# Side-chain swaps in a nanobody designed against an alphaproteobacterial transposase family protein

The target was a transposase family protein from Alphaproteobacteria, possibly a single domain of it: MERRGSKRFAEQISQALRAEFGGNPSSVKTVARLVNANERAVKNWFDAVNGPNGEFLIRLCRHSDQVLETVLLLSGRTELVKIRNILCAKEKLRQILALLEEIESANPDS

The starting binder was a nanobody (VHH) of 113 residues: DVQLQASGGGSVQAGGSLRLSCVASQNISDFVLMGWYRQVPGSQRERVALIADDDTFYAGSVEGRFTISRDNAKNSIYLQMNNLKPEDSAVYYCRASDDDVYWGQGTQVTVSS

Folding the sequences together gives this model.
């Protein structure tokens, strides 16, 4: 049934929004400012009355890894979630390497 | 070009306290949202605490123990972490958001039992 797919999407986005921003009235105001949407529409997303349209969904993905992961999982692209986690680990390794280079510069004769 | 510099991490025994600081390169009043996230390797970053204007939001697991605050004059936000538990061990990241999202480098928090 078409309603089941739409209900699942709205519920999953609501869960992601609550996990990212909390679930109180202040969260609605904050998200509305972040994505330039009216508060009533955002409240409906938090309450799973309906989901955001595609443009708002893209904006939410910019501000929330929770929403992005939800979209990737609903799209069946779980490998992309794993790749993203690997890229985050690589950036941490780059930071560690930069620190070690600073230590080596401070002790060039070691 | 927004820079966020996080500091204040370290090692502490369970029940102890730490205070994290995050200094921004611009006026923090220009952001819609700032906050702290944490990540254990191999897992997704999780939201710990957010601040937007005068409103604060906390993860249920830290509510009552952690306090986020901001000081606009110092372009900084802080996370006061009290009654720390081993499960609070993670890399903590500072976040700021306007139309874009900005992340600081992480600071390691290690809580031993």
């Amino acid at each position: 049934m078409e309603r089941r797919g739409s209900k699942r999407f709205a519920e999953q986005i609501s869960q992601a929004l609550r996990a990212e921003f909390g679930g109180n009235p202040s969260s609605v105001k904050t998200v509305a400012r972040l994505v330039n949407a009216n508060e009533r529409a955002v409240k409906n997303w938090f309450d799973a009355v309906n989901g955001p349209n595609g443009e708002f969904l893209i904006r939410l993905c910019r501000h929330s890894d929770q929403v992005l992961e939800t979209v990737l999982l609903l799209s069946g692209r779980t490998e992309l979630v794993k790749i993203r986690n690997i890229l985050c680990a690589k950036e941490k390794l780059r930071q560690i390497l930069a620190l070690l280079e600073e230590i080596e510069s401070a002790n060039p004769d070691s | 070009d927004v820079q966020l510099q996080a500091s204040g991490g370290g090692s502490v025994q369970a029940g102890g306290s730490l205070r994290l600081s995050c200094v921004a390169s611009q006026n923090i009043s220009d952001f819609v949202l700032m906050g702290w996230y944490r990540q254990v390797p191999g897992s997704q970053r999780e939201r710990v605490a957010l601040i937007a204007d005068d409103d604060t939001f906390y993860a249920g697991s830290v509510e009552g123990r952690f306090t986020i605050s901001r000081d606009n004059a110092k372009n900084s936000i802080y996370l006061q972490m009290n009654n720390l538990k081993p499960e609070d061990s993670a890399v903590y990241y500072c976040r700021a958001s306007d139309d874009d999202v900005y992340w600081g480098q992480g600071t390691q928090v290690t809580v031993s039992s």

The site was largely helical. Target residues Phe21, Thr30 and Leu34 offered nonpolar surface, accompanied by the charged Glu20, Arg33, Arg62 and Asp65 and the polar Asn24, Ser26 and His63. The nanobody met them with all three CDR loops and part of its framework. Residues are numbered sequentially along each chain, not by an antibody scheme.

All structures and effects on binding described here are a model's plausible estimates, and none was measured. Each variant was compared with the parent sequence, meaning the best design up to that point.

## Loop contacts from Asn24 to His63 of the target

The first variant paired F57L in CDR2 with V101I in CDR3, and its predicted binding was far weaker. In the parent, Phe57 lay against target Asn24 and Ser26, and Val101 against target His63. Both swaps kept nonpolar character, yet the variant could not be placed on the target with confidence, leaving the cause unclear.

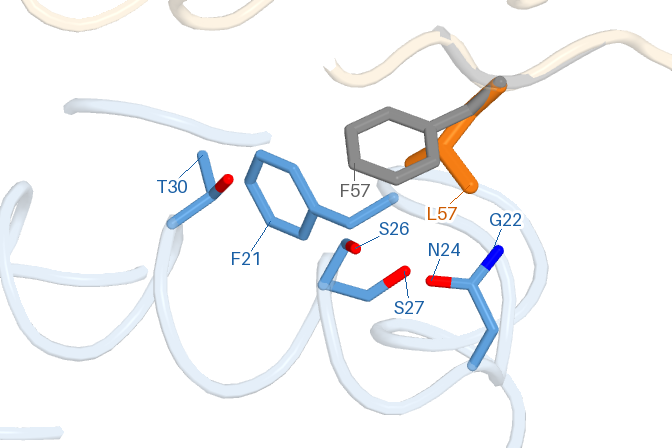
F57L laid onto the parent pose near target Asn24, Ser26 and Ser27, with the old side chain gray, the new one orange and target residues blue. In every panel, a dashed line is a polar contact in that particular model; only those that persist from model to model count as bonds in the text.

D53L with D98N was computed to be strongly unfavorable. Asp53 of CDR2 had formed a salt bridge with target Arg33, whereas Asp98 of CDR3 only grazed target Leu34 and His63. No reliable complex emerged. Leucine cannot pair with arginine's charge, which made the lost bridge the likelier explanation.

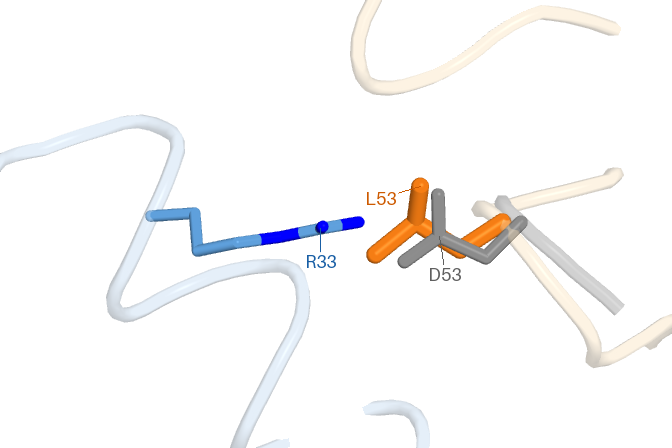
D53L laid onto the parent pose beside target Arg33.

The variant carrying R95Y and D98V was expected to be a much weaker binder. Arg95 of CDR3 had linked two parts of the site, forming a salt bridge to target Glu20 and a hydrogen bond to the backbone of target His63. The new pose was uncertain, but uncharged tyrosine could not have kept the bridge.

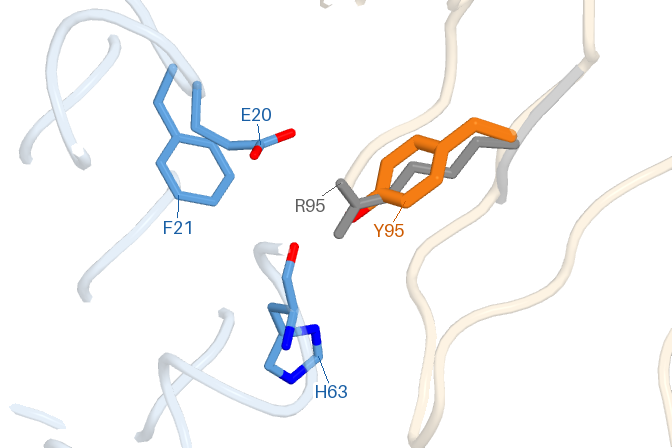
R95Y laid onto the parent pose among target Glu20, Phe21 and His63.

Combining L33H with R95G left predicted binding far weaker, with no dependable pose. Leu33 of CDR1 had rested on target Phe21 and Thr30, a surface probably less suited to polar histidine. Glycine removed the side chain that reached target Glu20. Either loss might have sufficed.

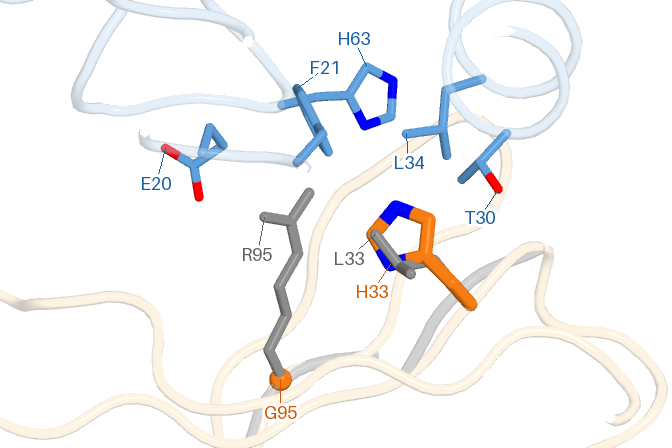
L33H and R95G laid onto the parent pose near target Glu20, Phe21, Thr30 and His63.

D53N and S97Y together were computed to be highly unfavorable, and the binder's position was unresolved. Asparagine kept the shape of Asp53 but not the charge facing target Arg33. Ser97 of CDR3 had made only marginal contact with target Leu34 and His63, and tyrosine may have been too large for that gap.

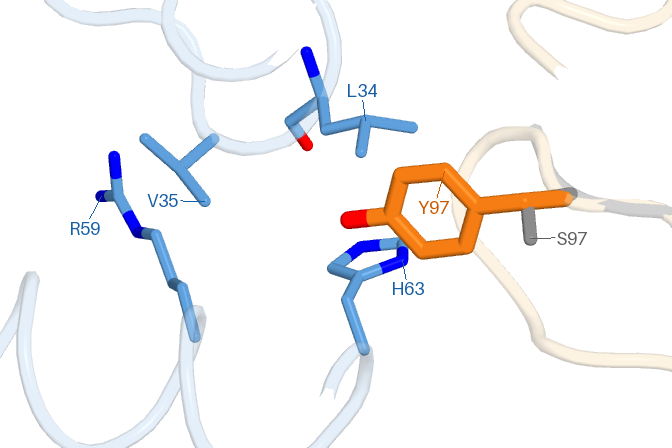
S97Y laid onto the parent pose near target Leu34, Val35, Arg59 and His63.

With D53R and S97K, predicted binding was again much weaker and no credible pose was found. Arginine would have set a positive charge against target Arg33, while lysine put a long cation near target Leu34 and His63. All three replacements of Asp53 had removed its negative charge, suggesting that it mattered, although each came with a second swap.

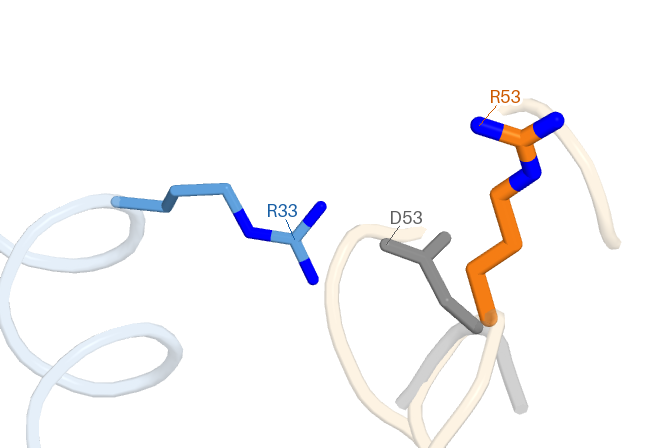
D53R laid onto the parent pose beside target Arg33.

## The surface around target Phe21, Ser26 and Thr30

The CDR2 swaps A52L and F57M were computed to be unfavorable. Ala52 had touched only target Thr30, while Leu52 also reached Lys29 and Arg33. Met57 kept contact with target Ser26 but not Asn24. Binder Arg47 gained packing on target Phe21 and binder Asp55 a salt bridge to target Lys29, but binder Leu33 lost Phe21. The larger residue at 52 may have shifted the binder away from that central contact.

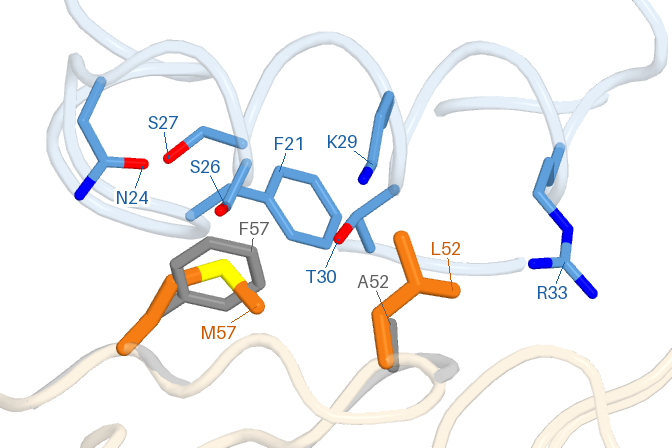
F57M and A52L near target Ser26, Lys29, Thr30 and Arg33, with the old binder laid onto the new pose.

When F57M was paired with V101M, predicted binding was stronger, and this variant became the parent sequence. Met57 lay on target Ser26 and Ser27 instead of Asn24 and Ser26, and Met101 covered target His63 as valine had. The Arg47–Phe21 and Asp55–Lys29 contacts from binder to target reappeared, this time with Leu33 still on Phe21. Flexible methionine may have fitted the serines better than a rigid ring. Since the preceding variant shared F57M, the difference between them lay in Ala52, Met101 or both.

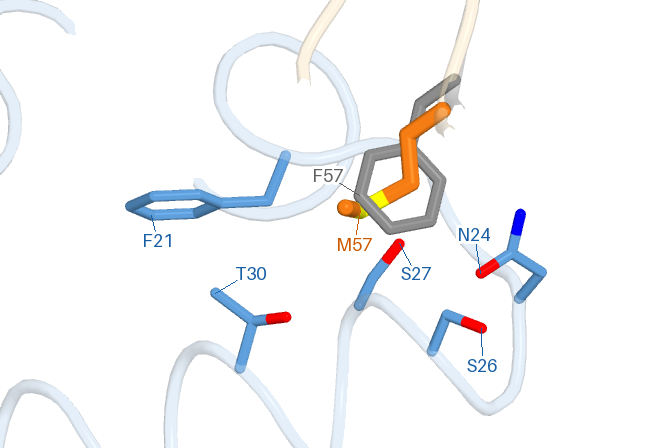
F57M near target Asn24, Ser26 and Ser27.

V32S with the reversion M101V was expected to give a far weaker binder, and its placement was uncertain. Val32 of CDR1 had packed against target Arg33 and Leu34, which small, polar serine would cover poorly. Valine at 101, beside target His63, had been compatible with the starting pose, so suspicion fell mainly on Ser32.

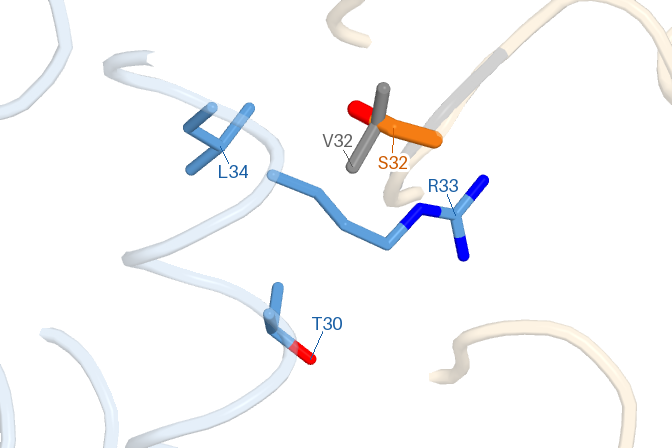
V32S laid onto the parent pose near target Thr30, Arg33 and Leu34.

V32A with the reversion M57F was also computed to be strongly unfavorable, with no trustworthy complex. Alanine stayed nonpolar but offered less surface to target Arg33 and Leu34, hinting that size mattered at 32. The removal of Met57 from target Ser26 and Ser27 could have contributed as well.

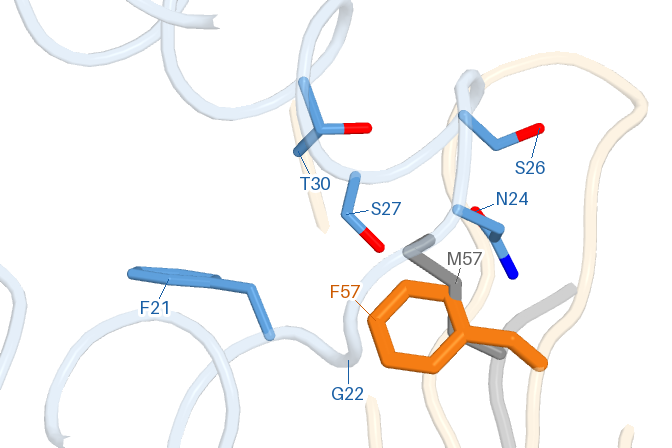
M57F laid onto the parent pose near target Asn24, Ser26 and Ser27.

For L50R with R95I, predicted binding was much weaker and the pose could not be established. Leu50 of CDR2 had sat on target Phe21, where arginine would probably bury a charge. Isoleucine at 95 could form neither the salt bridge to target Glu20 nor a side-chain hydrogen bond to target His63.

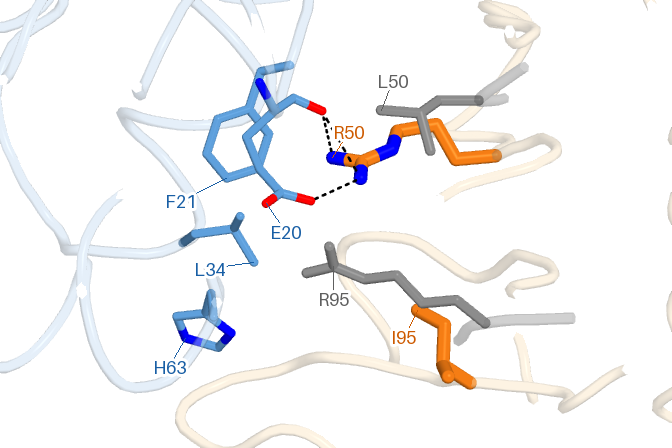
L50R and R95I near target Glu20, Phe21, Leu34 and His63.

The variant with M57F and S97T was expected to bind far more weakly and lacked a convincing pose. It restored the ring beside target Ser26 and added a methyl group near target Leu34 and His63. Phe57 had been tolerated in the starting design and threonine was a modest change, so the contacts did not explain so large an effect.

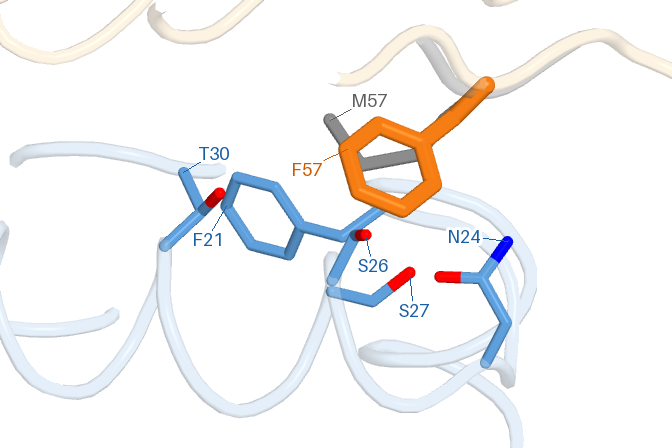
M57F laid onto the parent pose near target Phe21, Ser26, Ser27 and Thr30.

## CDR1 and CDR3 around target Leu34, Arg62 and His63

V32I with S97D was computed to be favorable, and both swaps entered the parent sequence. Ile32 kept valine's contacts with target Arg33 and Leu34 while supplying more nonpolar surface. Where Ser97 had hardly reached the target, Asp97 packed against Leu34 and His63 and hydrogen-bonded to His63. Binder Tyr37 also gained a hydrogen bond to the backbone of target Glu20. A short acceptor plausibly suited the histidine, but the credit could not be divided between the swaps.

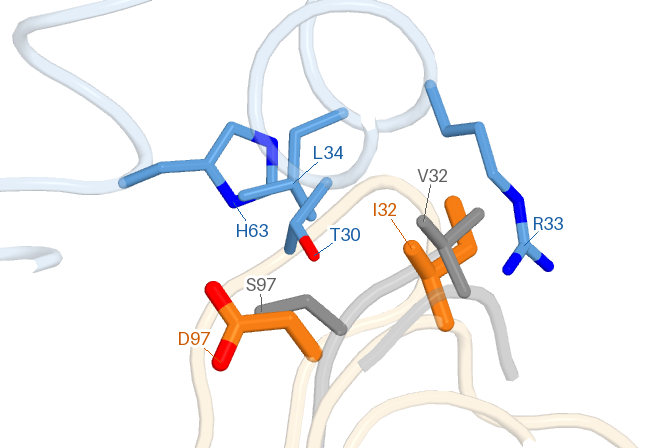
V32I and S97D near target Thr30, Arg33, Leu34 and His63.

L33F with D99S made predicted binding far weaker. Phe33 kept leucine's contacts with target Phe21 and Thr30 and added Leu34. However, binder Ala52 lost target Thr30 and binder Asp97 lost its packing on target Leu34, although binder Met57 gained target Asn24. The ring may have crowded its neighbors off the surface. In CDR3, Asp99 had made backbone hydrogen bonds to target Arg62 and His63, whereas Ser99 only brushed them.

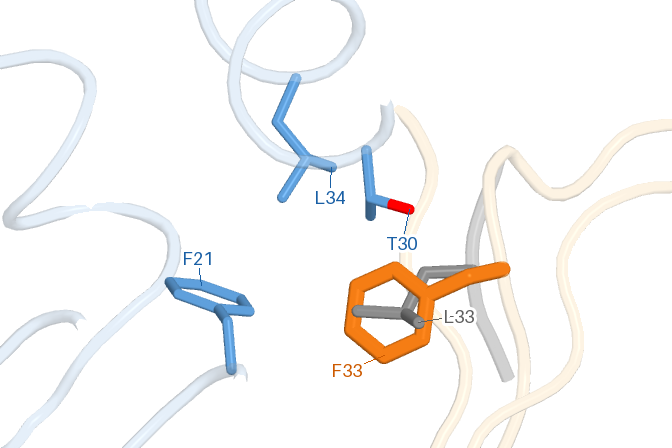
L33F among target Phe21, Thr30 and Leu34.

The variant with R95K and D100K was expected to be a stronger binder and became the parent sequence. Lys95 preserved both the salt bridge to target Glu20 and the hydrogen bond to the backbone of target His63. Lys100 merely packed on target Arg62, giving up the salt bridge made by Asp100. Binder Arg47 gained a hydrogen bond to the backbone of target Arg18, and binder Met101 reached target Ser64.

These contacts did not readily explain the gain, because the new Tyr37 bond and both Asp99 backbone bonds also disappeared. The latter bonds thus seemed dispensable, which pointed toward Phe33 as the main problem in the preceding variant.

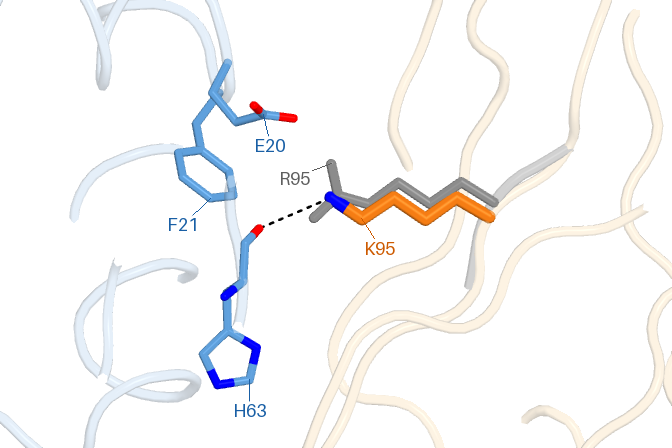
R95K near target Glu20, Phe21 and His63.

K95L with D99L was computed to be highly unfavorable and yielded no reliable pose. Asp99 by then had little contact with target Arg62 and His63, while Lys95 still held target Glu20 and His63. As with tyrosine, glycine and isoleucine at 95, the missing positive charge was the likeliest cause.

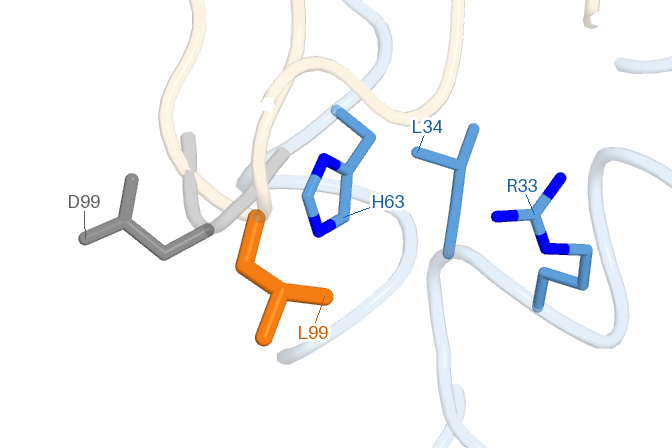
D99L laid onto the parent pose near target Arg33, Leu34 and His63.

## The interface as a whole

The best design carried V32I, F57M, R95K, S97D, D100K and V101M. Its interface was modelled with confidence, and its predicted binding was far stronger than that of the starting nanobody.

Its sequence was: DVQLQASGGGSVQAGGSLRLSCVASQNISDFILMGWYRQVPGSQRERVALIADDDTMYAGSVEGRFTISRDNAKNSIYLQMNNLKPEDSAVYYCKADDDKMYWGQGTQVTVSS

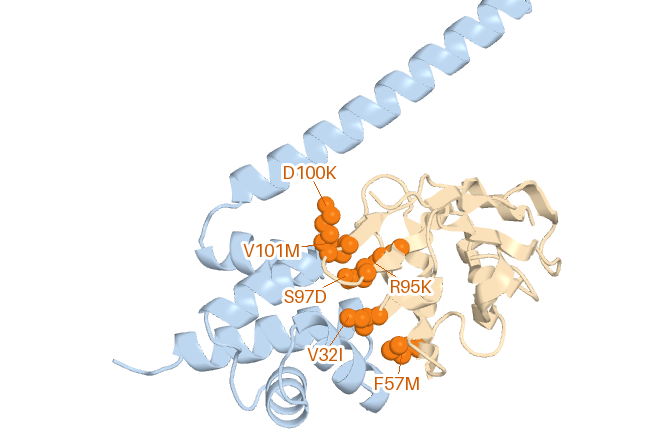
The whole final complex, with the target pale blue, the binder pale orange and side chains that differ from the start shown as orange spheres.

Because swaps came in pairs, the preferences of single positions remained inferences. The predictions favored a close-fitting aliphatic center on the binder: leucines at 33 and 50 on target Phe21, alanine at 52 on target Thr30, and valine or isoleucine at 32 on target Arg33 and Leu34. Around it they favored lysine or arginine at 95 for target Glu20, aspartate at 53 for target Arg33, and aspartate at 97 for target His63. Methionines at 57 and 101 suited the edges at target Ser26 and His63, while a salt bridge from 100 to target Arg62 was not required.

Further support came from binder Asp55 on target Ser26 and Lys29, and from framework Tyr37, Gln44 and Arg47, none of which was varied. The predictions argued against removing the charge at 53 or 95, shrinking 32, adding bulk at 33 or 52, and bringing polar or charged side chains against target Phe21.